# Changing a two-helix minibinder against a Tn5 transposase domain

The surface covered by the binder was a largely helical stretch of aromatic and aliphatic side chains, with an acidic loop residue at one end. It belonged to the Tn5 transposase dimerisation domain-containing protein of a Bacteriovoracaceae bacterium.

Target sequence: MIWPTKKYLHGLTSIYLKHFQRRVVMIYLFSVIAWRIYYVKHLAEAAPDEDSSLSFSEEESLVLKIENKISDDQRITIREALRFVAKMGGFNGRKSDGEPGTVSIWRGLIKLEAKVEMFRYLKEKYQF

Starting binder, 81 residues: MASTSEESKKKKKEKERKKRIKEIIKKQLELLRAWFKMAVEQLLKGGDPDDPEVLLVLILLVEEFERQKREIQRLLKAMEP

This is the structural model for those sequences.
């Protein structure tokens, strides 16, 4: 699943600056965020051991692997990927902590998107 | 003979796994449609479609729905033999 591109993020930023407290913009933002969290959590529950490509883009998976010192040629599962995202959002990830909650996933997805945007910028600028 | 029987069992298990995953992804498409319907309903409860800002948000919701739909359909196509 591909999360909103840079173009959509620029559009959302413009809406934020002009109409941040408007109810309709908040409905849109919460709806999109809720869908993304729901989508990744549902796949992690239904197919936790499948390849992360079912729920994350190639670029998202690459960033998660880099952050966790995992070789690009190594496969990560949906459950592992979701826990990595949640760790970026404050989830401790200890065995006794169980599965990550909505807040840590939400915060992690925001940070992941920022890192993916930086990766795309560097890739484009330096042509790798 | 025993080697051939083991290969047949492995192929059947893998085919059943792929079928199950395909059904899970098809369910996601149904859930996406339900999400879109609910998001549009909430937007129109909160605003008048004659308001340019409500119309802009509706357009953004349609674009997001179509983008997510194309991605799920791409995953379904990748699951075909």
């Amino acid at each position: 699943m591909i999360w909103p591109t840079k173009k959509y993020l620029h559009g959302l930023t413009s809406i934020y600056l002009k109409h941040f407290q408007r109810r309709v913009v908040m409905i849109y933002l919460f709806s999109v965020i809720a869908w993304r969290i729901y989508y990744v959590k549902h796949l992690a529950e239904a197919a936790p051991d499948e390849d992360s490509s079912l729920s994350f883009s190639e670029e998202e998976s690459l960033v998660l692997k880099i952050e966790n010192k995992i070789s690009d040629d190594q496969r990560i599962t949906i459950r592992e990927a979701l826990r990595f995202v949640a760790k970026m959002g404050g989830f401790n990830g200890r065995k006794s902590d169980g599965e990550p909650g909505t807040v840590s996933i939400w915060r992690g997805l925001i940070k992941l998107e920022a890192k993916v945007e930086m990766f795309r910028y560097l890739k484009e600028k330096y042509q790798f | 003979m025993a080697s051939t029987s083991e290969e047949s069992k492995k192929k059947k298990k893998e085919k059943e796994r792929k079928k199950r995953i395909k059904e899970i992804i098809k369910k996601q498409l149904e859930l996406l449609r339900a999400w879109f319907k609910m998001a549009v309903e909430q937007l129109l409860k909160g605003g008048d479609p004659d308001d340019p800002e409500v119309l802009l948000v509706l357009i953004l919701l349609v674009e997001e729905f179509e983008r997510q739909k194309r991605e799920i359909q791409r995953l379904l196509k990748a699951m075909e033999p």

Every structure here, and every gain, loss or tie, was a computational estimate and not a measurement. Each step changed the incumbent, the best design up to that point.

## Step 1: Leucine 60 to phenylalanine

The binder with leucine 60 changed to phenylalanine was a weaker predicted hit than the incumbent, the starting design. Leu60, in the second helix, had rested against the target's Tyr28. The variant could not be placed reliably, perhaps because a rigid ring fitted less well there.

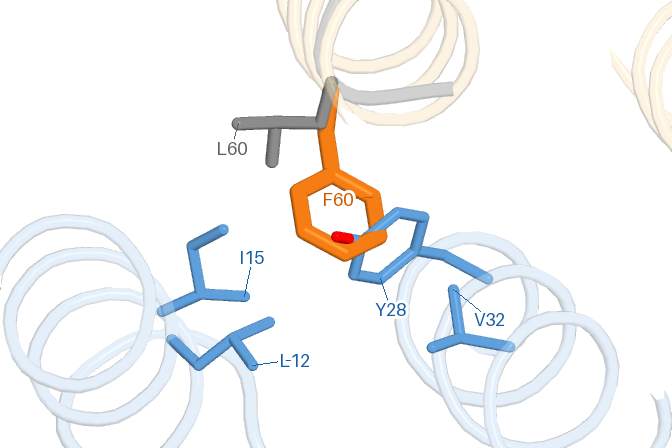
Leucine 60 (gray) to phenylalanine (orange), overlaid on the earlier pose, with target Leu12, Tyr28 and Val32 (blue). Here and below, any dashes link polar atoms that lie close in one sampled model; the description keeps to bonds found in a majority of the models.

## Step 2: Glutamine 68 to glutamate

With glutamine 68 changed to glutamate, the binder likely ranked below the incumbent. Gln68, in the second helix, had lain against the target's Trp35. The new pose was uncertain, but a negative charge may have been costly beside that ring.

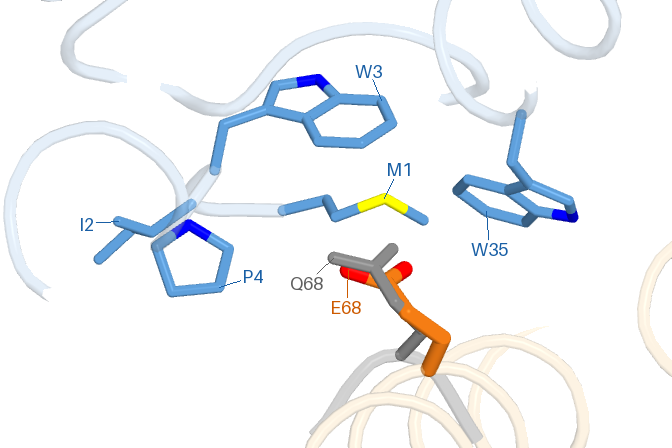
Glutamine 68 to glutamate, with target Ile2, Pro4 and Trp35.

## Step 3: Arginine 17 to alanine, leucine 43 to alanine

The computed verdict on changing arginine 17 and leucine 43 to alanine was detrimental. In the first helix, Arg17 had formed a salt bridge with target Glu50, and Leu43 had met target Val24. No dependable pose emerged, and either truncation could have been responsible.

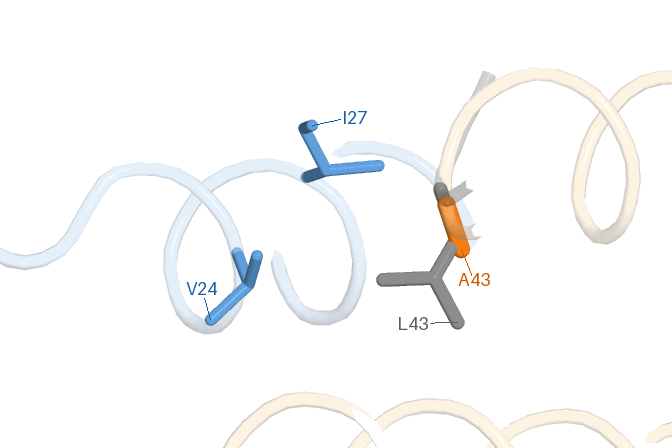
Leucine 43 to alanine, overlaid on the earlier pose, with target Val24 and Ile27.

## Step 4: Glutamate 71 to lysine

Against the incumbent, glutamate 71 to lysine lowered predicted affinity. Glu71, in the second helix, had no stable target contact, so the contacts did not explain why this charge reversal left the pose in doubt.

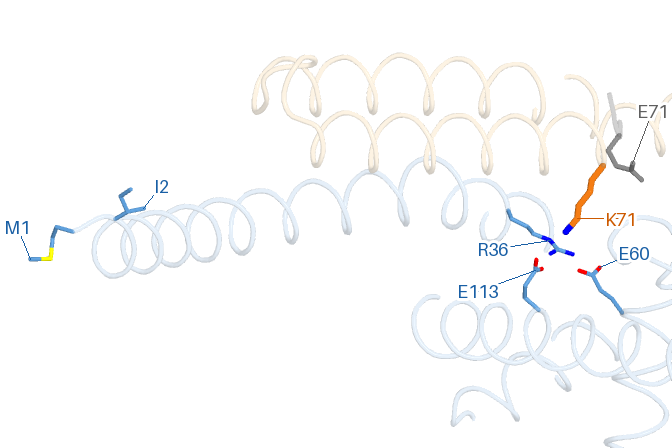
Glutamate 71 to lysine, with target Met1, Ile2 and Arg36.

## Step 5: Isoleucine 21 to lysine

Isoleucine 21 to lysine was a predicted setback. Ile21, in the first helix, had leaned on the target's Glu50. Lysine offered a complementary charge, yet the pose became unreliable, suggesting that branched hydrophobic bulk mattered more.

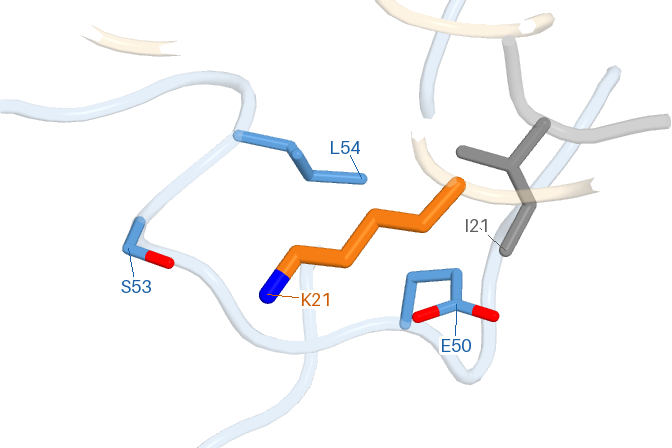
Isoleucine 21 to lysine, with target Glu50, Ser53 and Leu54.

## Step 6: Glutamate 63 to arginine, arginine 67 to leucine

Between the incumbent and the variant with glutamate 63 to arginine and arginine 67 to leucine, the better predicted binder was the incumbent. Neither second-helix residue had consistently touched the target, and the variant's placement was uncertain, leaving the loss unexplained.

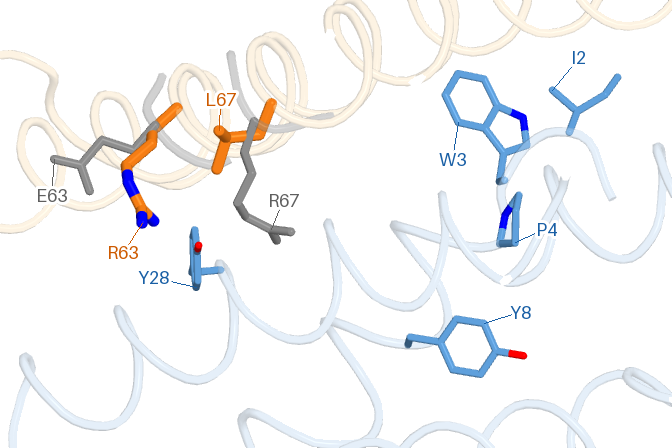
Glutamate 63 to arginine and arginine 67 to leucine, with target Ile2, Pro4 and Tyr8.

## Step 7: Isoleucine 72 to leucine

Isoleucine 72 to leucine gave a weaker predicted hit. Ile72, in the second helix, had sat against target Tyr39, and its replacement yielded no trustworthy pose. The two side chains are isomers, so branching may have mattered.

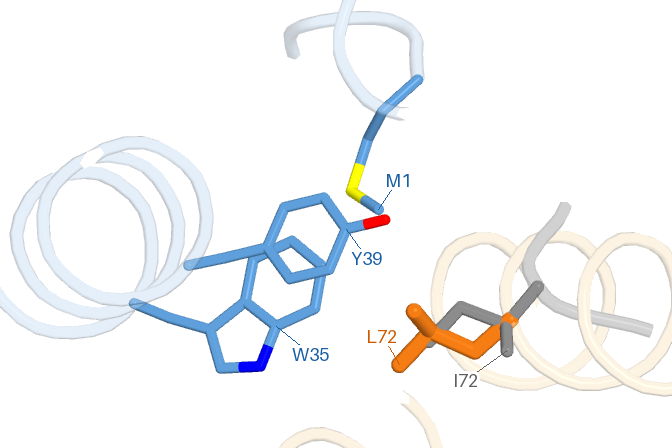
Isoleucine 72 to leucine, with target Trp35 and Tyr39.

## Step 8: Leucine 43 to isoleucine, leucine 75 to methionine

With leucine 43 to isoleucine and leucine 75 to methionine, the binder likely fell below the incumbent. These leucines, one on each helix, had met target Val24 and Leu54 respectively. Both replacements stayed hydrophobic, so altered shape at either site may have unsettled the pose.

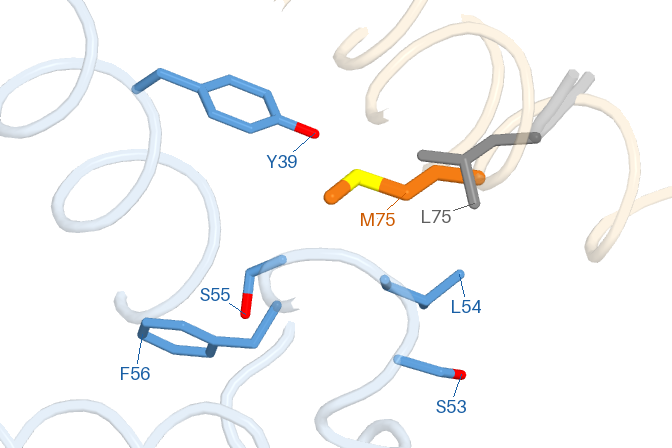
Leucine 75 to methionine, with target Tyr39, Leu54 and Phe56.

## Step 9: Glutamate 71 to alanine

Glutamate 71 to alanine was computed to be detrimental. As with lysine, the pose was uncertain. Both changes removed a negative charge, which may have been useful, although no direct target contact accounted for it.

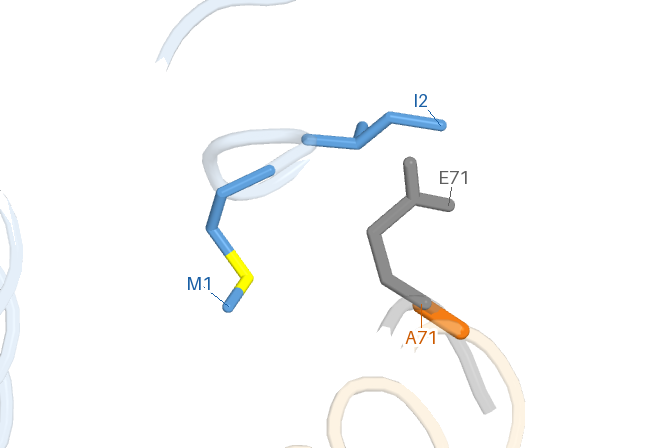
Glutamate 71 to alanine, overlaid on the earlier pose, with target Met1 and Ile2.

## Step 10: Arginine 17 to glutamate, isoleucine 21 to alanine

Relative to the incumbent, arginine 17 to glutamate with isoleucine 21 to alanine reduced modelled affinity. Both binder residues had contacted target Glu50. Charge repulsion, lost packing or both could explain why no reliable pose remained.

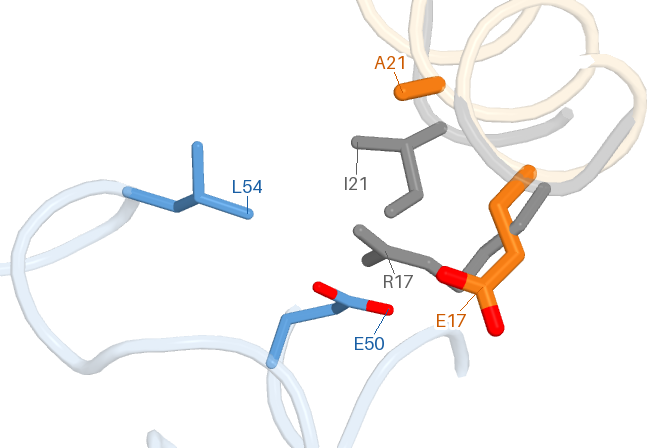
Arginine 17 to glutamate and isoleucine 21 to alanine, overlaid on the earlier pose, with target Glu50 and Leu54.

## Step 11: Glutamate 64 to aspartate

Glutamate 64 to aspartate amounted to a predicted setback, so the starting design remained the incumbent. Glu64, in the second helix, had reached target Val32. The variant's pose was doubtful; aspartate keeps the charge but is shorter and less suited to helices, and either could have mattered.

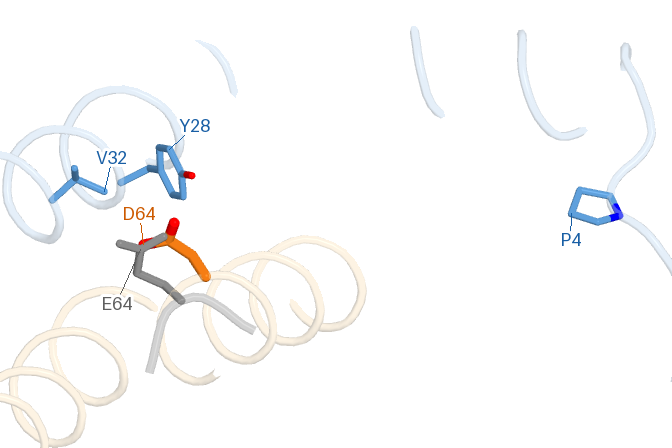
Glutamate 64 to aspartate, with target Pro4, Tyr28 and Val32.

## Step 12: Glutamine 28 to leucine, leucine 31 to phenylalanine

Of the incumbent and the variant with glutamine 28 to leucine and leucine 31 to phenylalanine, the better predicted binder was the variant, which was carried forward. In the first helix, Gln28 had touched target Tyr39 and hydrogen-bonded to His42. Leu28 gave up that bond but contacted both residues, plus target Tyr38 and Leu43. Phe31 kept its predecessor's partners, target Trp35 and Tyr38.

The pose also shifted: binder Arg20 hydrogen-bonded to the backbone of target Ala46, and binder Trp35 reached target Ala34. More hydrophobic surface plausibly suited this aromatic patch, though neither change could be credited alone.

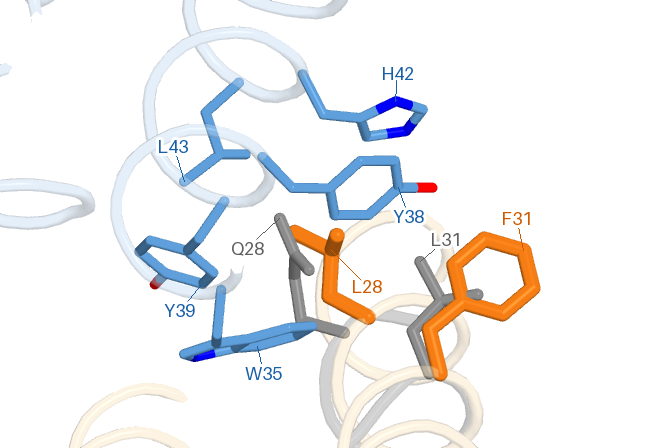
Glutamine 28 to leucine and leucine 31 to phenylalanine, with target Trp35, Tyr38, Tyr39, His42 and Leu43.

## Step 13: Isoleucine 25 to leucine

Isoleucine 25 to leucine produced a far stronger predicted hit and became the incumbent. In the first helix, Ile25 had grazed target Leu54, whereas Leu25 brushed Tyr39. Such light contacts did not explain so large a gain; leucine may have stabilised the helix or seated its neighbours better.

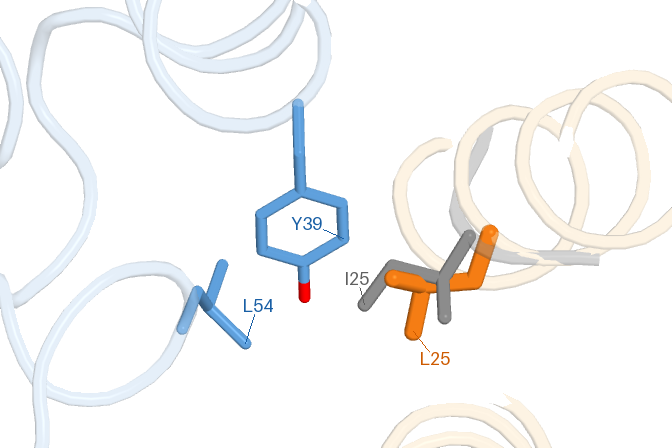
Isoleucine 25 to leucine, with target Tyr39 and Leu54.

## Step 14: Phenylalanine 31 to leucine, aspartate 48 to glutamate

With phenylalanine 31 to leucine and aspartate 48 to glutamate, the binder likely ranked below the incumbent. Leu31 still met target Trp35 and Tyr38, while Glu48, in the binder's loop, lost aspartate's faint contact with target Phe20. These small differences did not reveal which change was responsible.

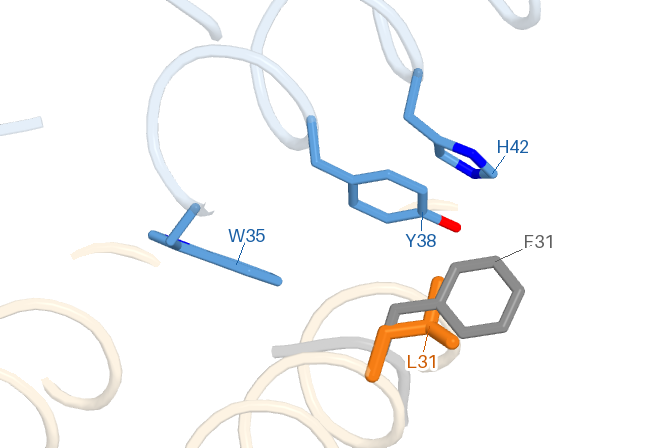
Phenylalanine 31 to leucine, with target Trp35, Tyr38 and His42.

## Step 15: Leucine 43 to tryptophan, glutamine 68 to methionine

The computed verdict on leucine 43 to tryptophan with glutamine 68 to methionine was strongly detrimental. The original residues had met target Val24 and Trp35 respectively, and the variant had no credible pose. Tryptophan may have crowded its site, or glutamine's amide may have been missed.

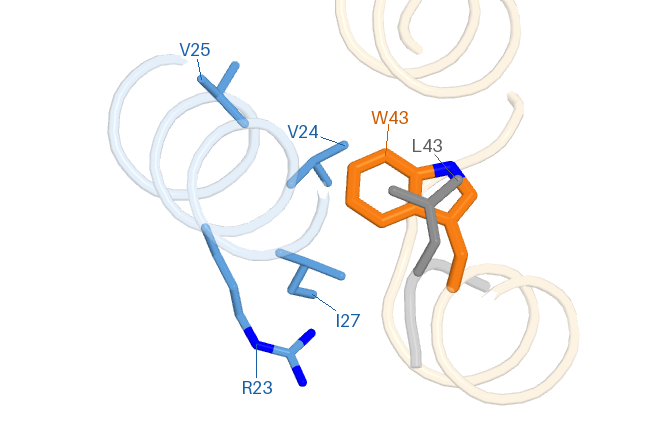
Leucine 43 to tryptophan, overlaid on the earlier pose, with target Arg23, Val24 and Ile27.

## Step 16: Valine 57 to proline

With the incumbent as baseline, valine 57 to proline lowered predicted affinity. Val57, in the second helix, had touched target Val24 and Tyr28, but Pro57 reached only Val24. Proline also lacks a backbone hydrogen-bond donor and may have strained the helix.

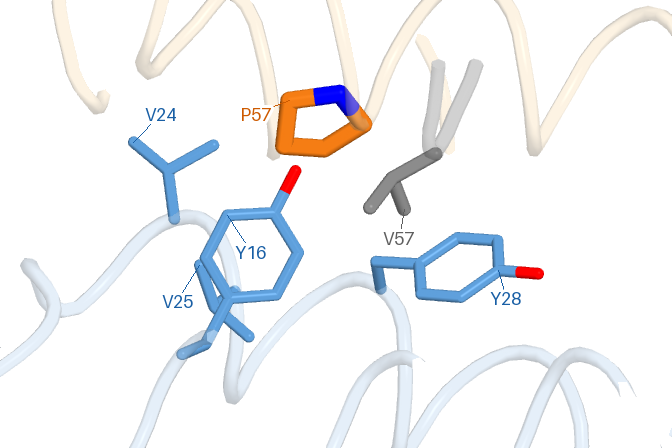
Valine 57 to proline, with target Val24, Val25 and Tyr28.

## Step 17: Leucine 28 to tyrosine, glutamate 53 to proline

Leucine 28 to tyrosine with glutamate 53 to proline was a large predicted setback. Leu28 had nestled among target Tyr39, His42 and Leu43, while Glu53, in the second helix, had only skimmed target Gln21. The pose became unreliable, possibly through an oversized ring, a constrained backbone or both.

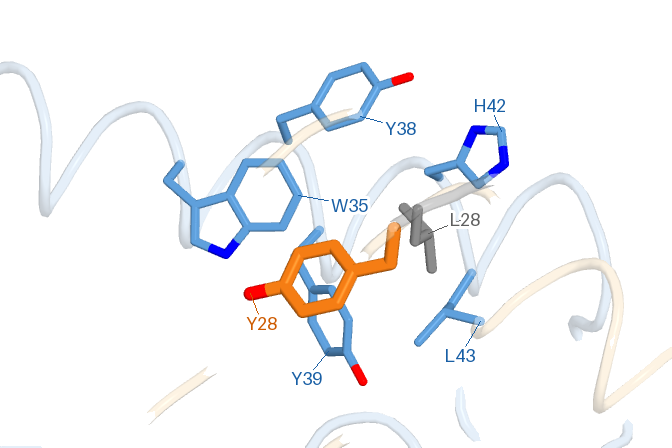
Leucine 28 to tyrosine, overlaid on the earlier pose, with target Tyr38, Tyr39, His42 and Leu43.

## Step 18: Tryptophan 35 to phenylalanine, glycine 46 to glutamate

Between the incumbent and the variant with tryptophan 35 to phenylalanine and glycine 46 to glutamate, the predictions preferred the variant, and both first-helix changes were kept. Binder Phe35 lost tryptophan's hydrogen bond to the backbone of target Ser31, but lay against target Ser31, Ala34 and Trp35. Gly46 had only grazed target Phe20, Arg23 and Val24, whereas Glu46 contacted Ile27 and formed a salt bridge with Arg23.

Binder Phe36, Gln42 and Val54 also gained contacts, with target Trp35, Ile27 and Val24 respectively. The smaller ring, the new charge pair or both may have improved the fit.

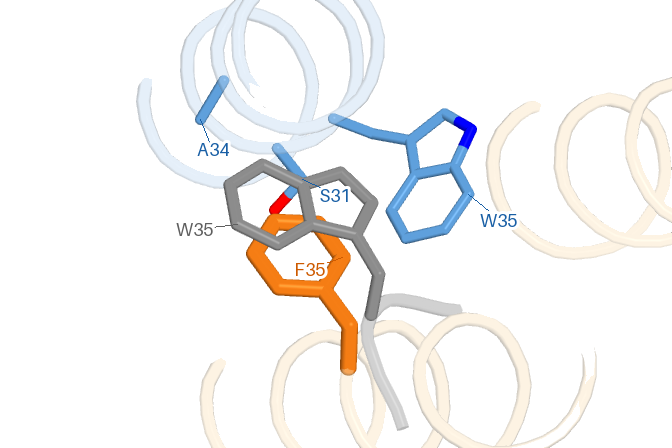
Tryptophan 35 to phenylalanine, with target Ser31, Ala34 and Trp35.

## Step 19: Phenylalanine 31 to isoleucine, glutamate 53 to asparagine

The binder with phenylalanine 31 to isoleucine and glutamate 53 to asparagine was a comparable predicted hit, and the incumbent stayed. Ile31 retained contact with target Trp35 and Tyr38, suggesting that a ring was not essential. Glu53 had no stable partner in this incumbent, and Asn53 only brushed target Gln21.

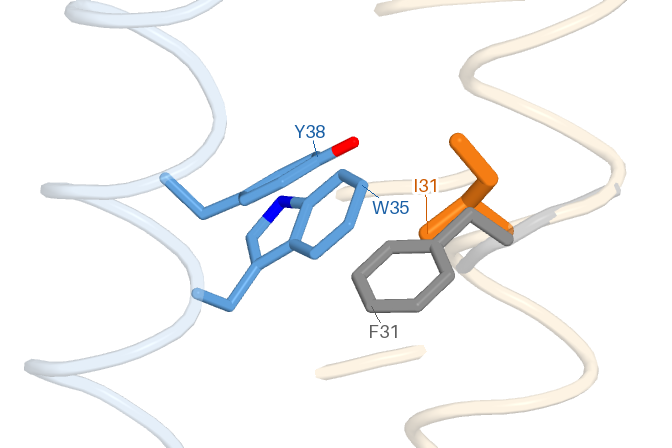
Phenylalanine 31 to isoleucine, with target Trp35 and Tyr38.

## What the predictions favored

The best design came from step 18 and carried Leu25, Leu28, Phe31, Phe35 and Glu46. It was predicted to bind far better than the start, with a confidently modelled interface.

Final sequence: MASTSEESKKKKKEKERKKRIKEILKKLLEFLRAFFKMAVEQLLKEGDPDDPEVLLVLILLVEEFERQKREIQRLLKAMEP

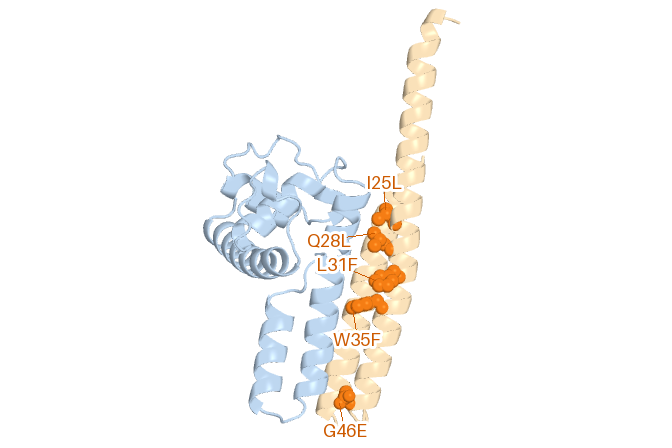
The final complex, with the target pale blue, the binder pale orange and the changed side chains as orange spheres.

The predictions favored a hydrophobic centre, with binder Leu28, Phe31, Leu32, Phe35 and Phe36 covering the target's aromatic helix face around Trp35, Tyr38 and Tyr39, and leucine at neighbouring position 25. Aliphatic side chains filled out the interface: binder Leu43 and Val57 on target Val24, Leu60 and Leu61 on Tyr28, Ile72 on Tyr39, and Ile21 and Leu75 on Leu54.

At the edges, the favored design paired binder Arg17 with target Glu50 and binder Glu46 with target Arg23. Binder Asp51 hydrogen-bonded to target Gln21, and binder Gln68 to the backbone of target Ile2.

The predictions argued against phenylalanine at binder position 60, leucine at 72, added charge at 21 or 68, shortening Glu64, replacing Glu71 and proline at 57. Variants that altered Arg17 or Leu43, or placed tyrosine at 28, also fared worse, though always alongside a second change.